Interviewer: The target is ribonuclease VapC from the Terrabacteria group, with this sequence: MIYFDTSALVKLVCEEPETKALRAWMDERPTAGRATSSLARVELIRAVRHEGDAAIRLASMILVELDNVTMTFDLLDTAGALPFQLKSLDAIHLTSAMRFRGDLEAFVTYDRRLATAAHDAGLPVAAPA

The starting nanobody is: QVQLQESGGGLVQAGGSLRLSCAASGRTFSIIAMGWFRQAPGKEREFVAAVYPDVDFTYNADSVKGRFTISRDNAKNTVSLQMNSLKPEDTAVYYCAALARGSGSLGGYNYWGQGTQVTVSS

In silico complex, binder last:
């Protein structure tokens, strides 16, 4: 299982310096399941909507192809209790990825604070570039 | 409602080891986090370690990393603190604590045990 936060998903919708490396890294792992939080239905769309309708449609297609971790009350309560200094949305991503703990091959993020917290939580962090 | 009962405190020489246990009873399915705090005389209560059952995550304060290990026994609803390489500065009352939903707390740990004394002699 590979988990992507919104910073990583934006690079798949919008061409950025890391996009080529990220796609190549994913192509090397064709059988791995791919997941994000259902939060990305808000974050990704809002992050790319200024790019126009084509970007919104691509983001929507990507979200359909991913397994989405539901934000249950238990997950949100756990995210609120984690000891890391994170923004609320980043804490939700981290907690969502921890649900795959035994099966998680990578936690993909380009946010430095979230990457540090994920590493401290024992997750296999990646930021292909 | 959650009830917490500590055990395993006592007197130990510096460099020694001690294992604390905490048994939880009541609405244990509501526990978000469970762990240990300590308070030395004249000092504020200090976080030591916690476990987050929903994600099977453990976290230790920097002051005890590498020396203390927190673990959870799901079958017995117990949390244990293995304390190795003990120092005189570890001398304190150790409190088991739980953060459980449905309390009127300010978002902090809302259930506490009575505490168990740990004394490390030089």

How does it sit?

Designer: Mostly on its CDR2 loop, with each chain numbered sequentially. Binder Tyr52, Val55, Phe57 and Tyr59 cover a largely nonpolar target patch including Ala81, Leu82, Pro83, Phe84 and Met98. Binder Asp54 pairs with target Arg99 but lies near target Asp74. Binder Ile32 rests on target Asp77, and binder Arg101 forms salt bridges with both those aspartates. All structures and outcomes here are computed predictions about the interface, not measurements.

Interviewer: Is the effect of D54I, V55L and F57L on affinity positive, negative or null?

Designer: Strongly negative, in the prediction. No reliable pose emerges. The mutations remove the salt bridge to target Arg99 and reshape two nonpolar contacts at once, so none can be singled out.

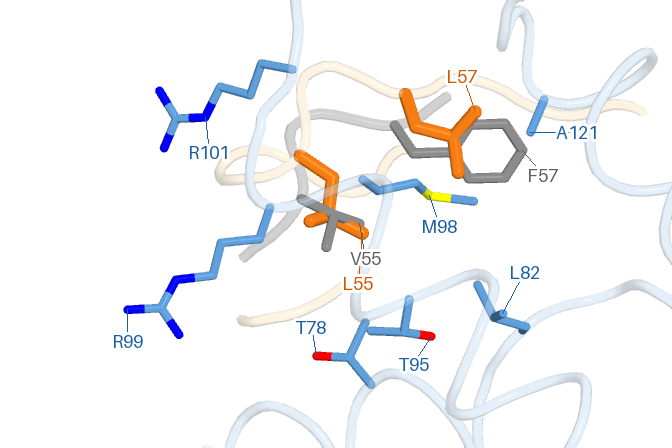
F57L and V55L near target Thr78, Leu82 and Met98, with old side chains gray, new ones orange and target residues blue. In every panel, a dashed line is a polar contact in that particular model; some don't hold up in repeat predictions, and the text doesn't count them.

Interviewer: Do F57Y and G108L undermine what the parent, the best design so far, does well?

Designer: No, they are predicted to build on it, and this becomes the parent. Binder Tyr57 keeps the ring's contacts with target Leu82, Phe84, Met98 and Ala121 and adds Pro83. Position 108, in CDR3, makes no lasting contact either way. That suggests tyrosine matters more, though it isn't isolated.

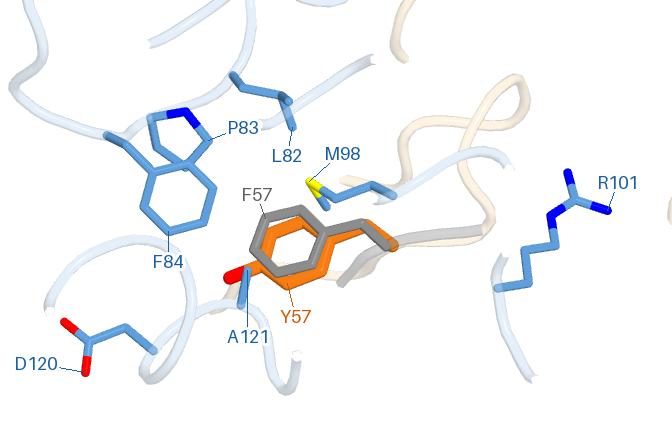
F57Y beside target Leu82, Pro83, Phe84 and Met98.

Interviewer: How does P53D alter the interaction?

Designer: The modelled interaction is diminished. Binder Pro53 has a backbone hydrogen bond to the target's Arg101, while aspartate holds no steady contact, and binder Tyr57 loses target Pro83. Proline's rigidity may help shape CDR2, and it stays.

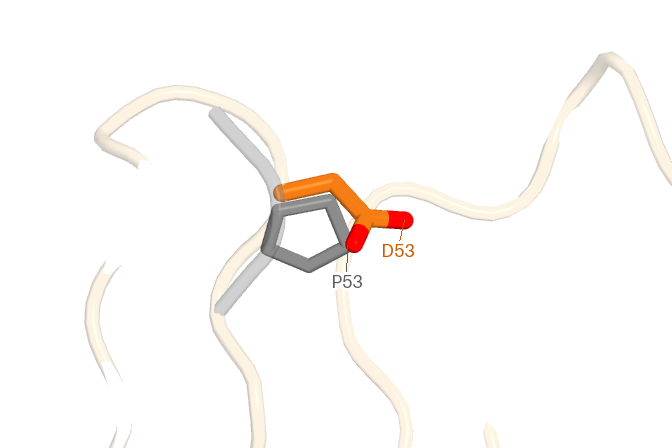
P53D, with no target residue close enough to draw.

Interviewer: Is D54L likely to make the binder stickier?

Designer: Yes, it is predicted to be stickier, and it joins the parent. Leucine gives up the salt bridge to target Arg99 but lies against target Asp74, Leu75, Thr78 and Arg99, keeping the backbone bond to target Arg101. Covering this helical surface seems worth more than pairing charges.

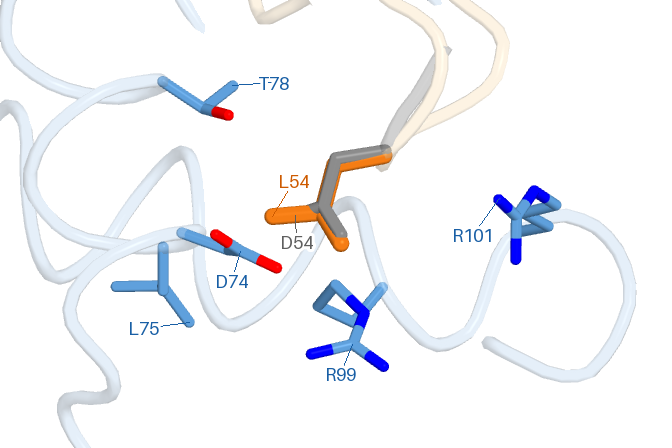
D54L among target Asp74, Leu75, Thr78 and Arg99.

Interviewer: Is a design with F29S, L54E and Y57F going to bind worse?

Designer: Yes, worse by prediction. Binder Glu54 touches only target Asp74, a like charge, and Phe57 loses target Pro83. Position 29, in CDR1, has no steady contact before or after. Repulsion and lost packing are plausible causes.

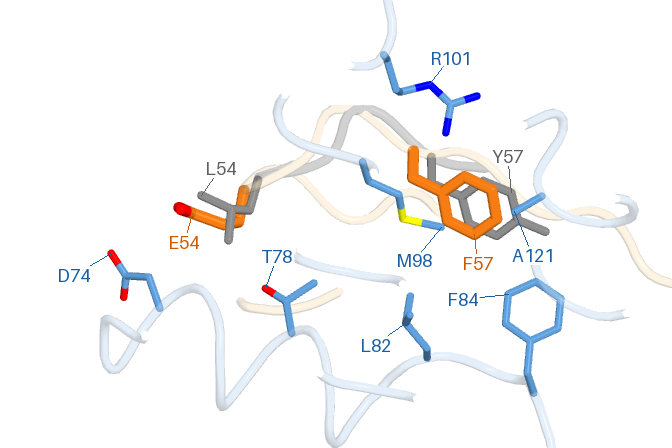
Y57F and L54E near target Asp74, Thr78, Phe84 and Met98.

Interviewer: What is the effect on affinity of just L54E and Y57F?

Designer: Negative in the model, so the drop doesn't require F29S. Here binder Phe57 retains all of tyrosine's contacts. Glu54 forms a salt bridge with target Arg99, but loses target Leu75 and sits near Asp74. I suspect the acid, though these mutations aren't separated.

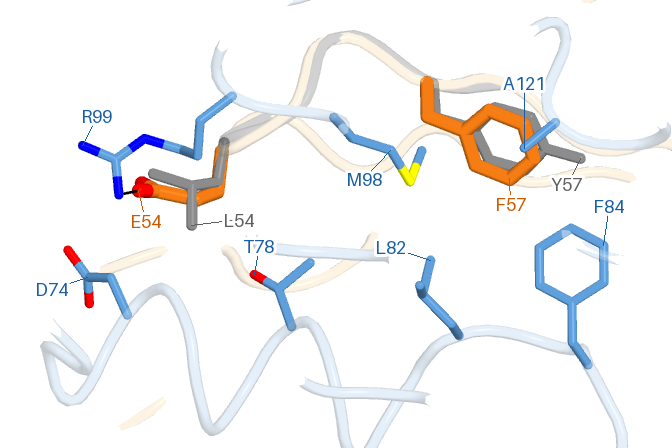
Y57F and L54E near target Asp74, Phe84, Met98 and Arg99.

Interviewer: Do S30G, Y52F and L54P undermine the parent?

Designer: Yes, severely, by prediction, leaving no dependable pose. Phenylalanine lacks the hydroxyl that presumably bonds binder Tyr52 to the backbone of target Ala81. Proline replaces a well-packed leucine and could distort CDR2. Binder Ser30 has no steady contact to lose. The blame can't be apportioned.

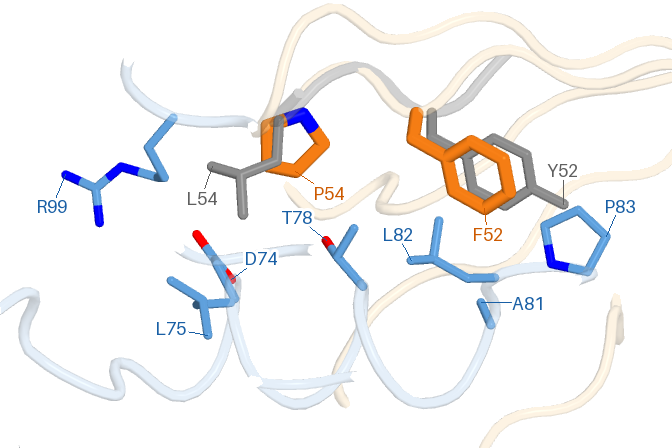
Y52F and L54P near target Leu75, Thr78, Ala81 and Pro83.

Interviewer: How does R101D, in the binder's CDR3, alter the interaction?

Designer: It leaves the predicted interaction about unaltered, so the parent stands. The salt bridge to target Asp74 disappears, and binder Ile32 picks up contact with that residue. The charge pair apparently adds little, perhaps because water competes for it.

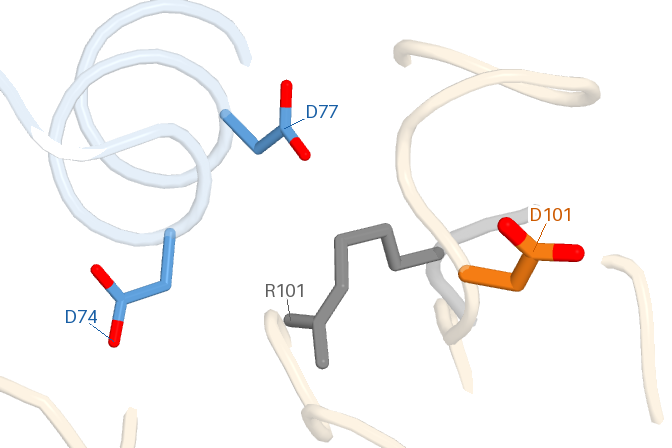
Binder R101D beside target Asp74 and Asp77.

Interviewer: Is Y52R likely to make the binder stickier?

Designer: No, it is predicted to be far less sticky, and the model can't place it confidently. Binder Tyr52 lies against target Ala81, Leu82 and Pro83. A long, charged side chain probably suits that nonpolar stretch poorly.

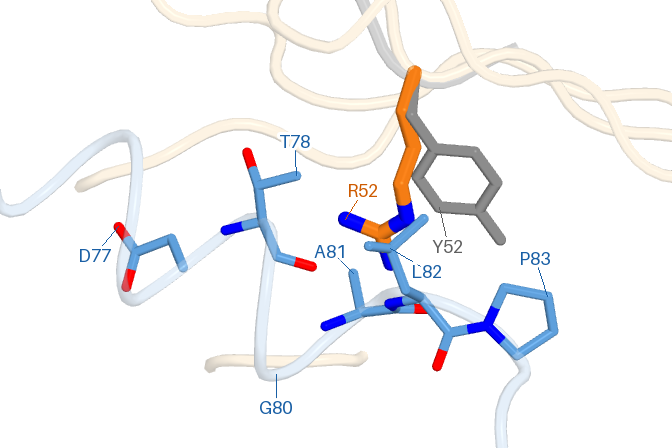
Y52R laid onto the parent's pose, near target Thr78, Ala81, Leu82 and Pro83.

Interviewer: Is a design with S30G, Y52L and L54Y going to bind worse?

Designer: No, better in the prediction, and all three carry forward. Binder Leu52 gives up the hydrogen bond to target Ala81 and contact with Pro83, but keeps touching Ala81 and Leu82 and adds Thr78. Tyr54 covers the same residues as leucine, its backbone bond moving from target Arg101 to Arg99. Binder Tyr57 loses target Leu82, and Gly30 makes no steady contact. No single mutation earns the credit, but that Ala81 bond is evidently dispensable here.

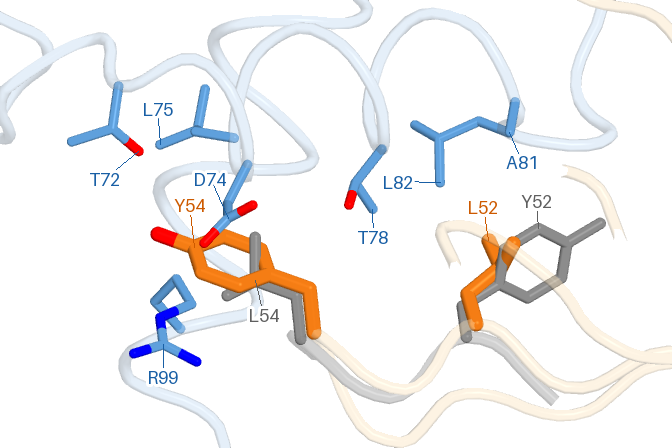
L54Y and Y52L against target Asp74, Leu75, Thr78, Ala81 and Arg99.

Interviewer: Are D56E and L99I positive, negative or null for affinity?

Designer: Roughly null, as computed, and neither is kept. Binder Asp56 only grazes target Arg101, whereas the longer glutamate forms a salt bridge with it. Binder position 99 has no steady contact either way. Again, a charge pair seems to matter little.

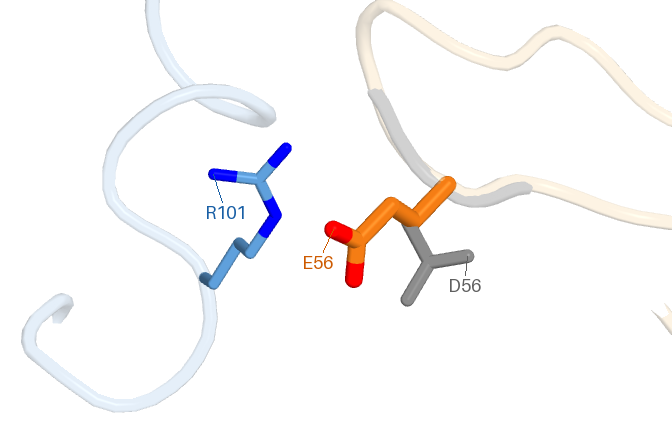
D56E beside target Arg101.

Interviewer: Do D56L, Y59N and R101Y undermine the parent?

Designer: Yes, the prediction is far worse, with no trustworthy pose. They remove an acid near target Arg101, a ring on target Pro83 and the salt bridges to target Asp74 and Asp77. Since R101D is tolerated in an earlier parent, losing those bridges seems an insufficient explanation.

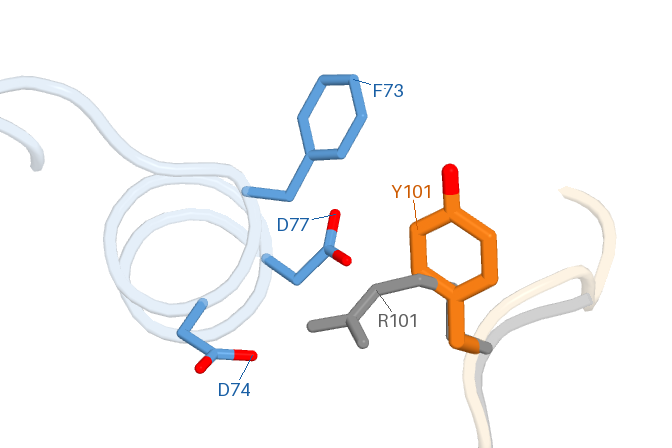
Binder R101Y laid onto the parent's pose, near target Phe73, Asp74 and Asp77.

Interviewer: How does V55Q alter the interaction?

Designer: The predicted interaction is greatly diminished, and no convincing pose forms. Binder Val55 nestles against target Thr78, Met98 and Arg99. Glutamine is probably too long or too polar for that spot.

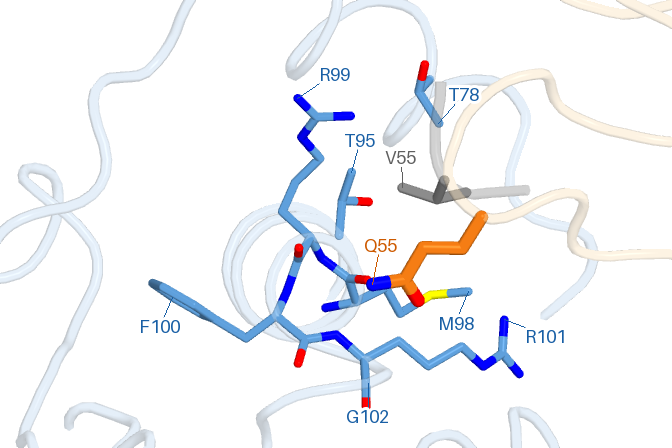
V55Q laid onto the parent's pose, near target Thr78, Met98 and Arg99.

Interviewer: Is Y57S likely to make the binder stickier?

Designer: No, far less sticky by prediction, with the pose uncertain. Binder Tyr57 spans target Pro83, Phe84, Met98 and Ala121. Serine keeps a hydroxyl but lacks the ring, which likely does most of the work.

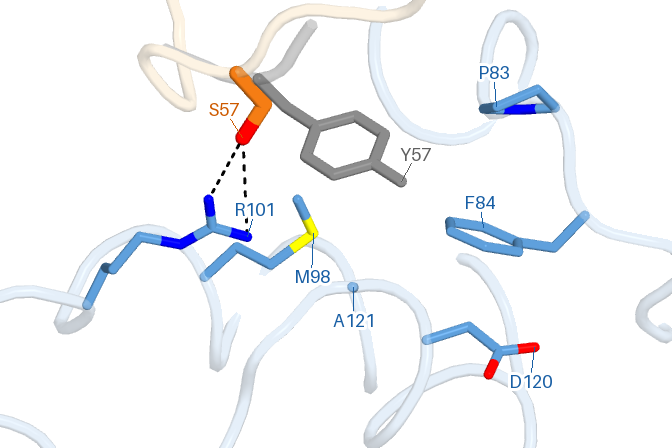
Y57S beside target Pro83, Phe84, Met98 and Ala121.

Interviewer: Is a design with I32L and D56Y going to bind worse?

Designer: Yes, far worse in the model. Binder Leu32 still touches target Asp77, Tyr56 leans on target Arg101, and Leu52 loses target Thr78. These modest shifts don't explain so large a drop.

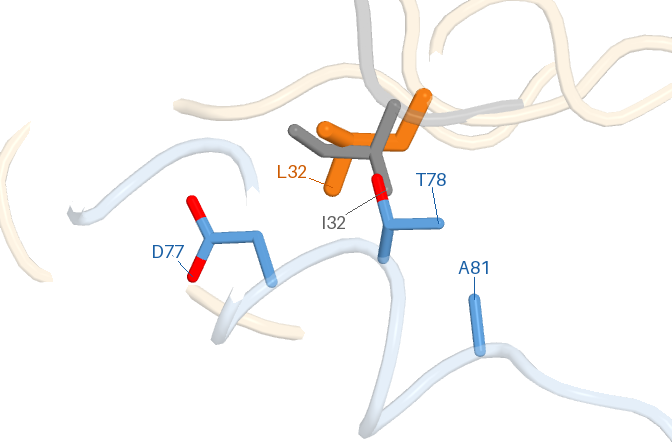
I32L near target Asp77, Thr78 and Ala81.

Interviewer: Which design is best overall?

Designer: The one carrying S30G, Y52L, D54Y, F57Y and G108L. It is predicted to bind far better than the start, with moderate confidence in its interface: QVQLQESGGGLVQAGGSLRLSCAASGRTFGIIAMGWFRQAPGKEREFVAAVLPYVDYTYNADSVKGRFTISRDNAKNTVSLQMNSLKPEDTAVYYCAALARGSGSLGLYNYWGQGTQVTVSS

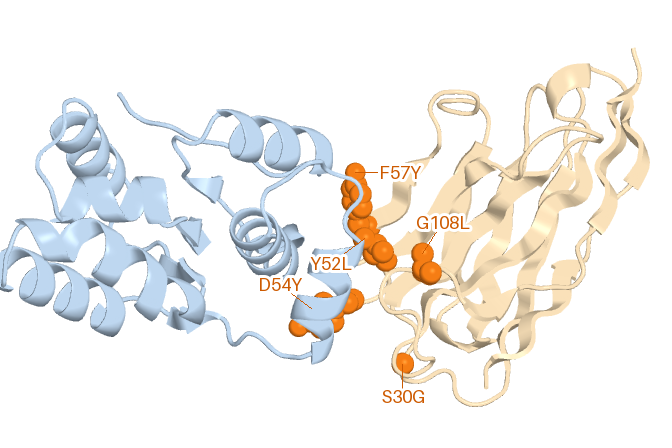
The whole final complex, target pale blue and binder pale orange, with side chains that differ from the start as orange spheres.

Interviewer: What does this target want from a binder?

Designer: The predictions favor close packing by CDR2. That means leucine or tyrosine at binder position 54 over target Leu75 and Thr78, compact valine at 55 against Met98, and an aromatic ring at 57 by Phe84. Position 52 takes leucine or tyrosine against target Ala81 and Leu82. Binder Pro53 is worth keeping, as, less certainly, are Ile32, Tyr59 and an acid at 56. The predictions disfavor arginine at 52, acids at 53 or 54, glutamine at 55 and serine at 57, and give little reward for salt bridges at the expense of packing.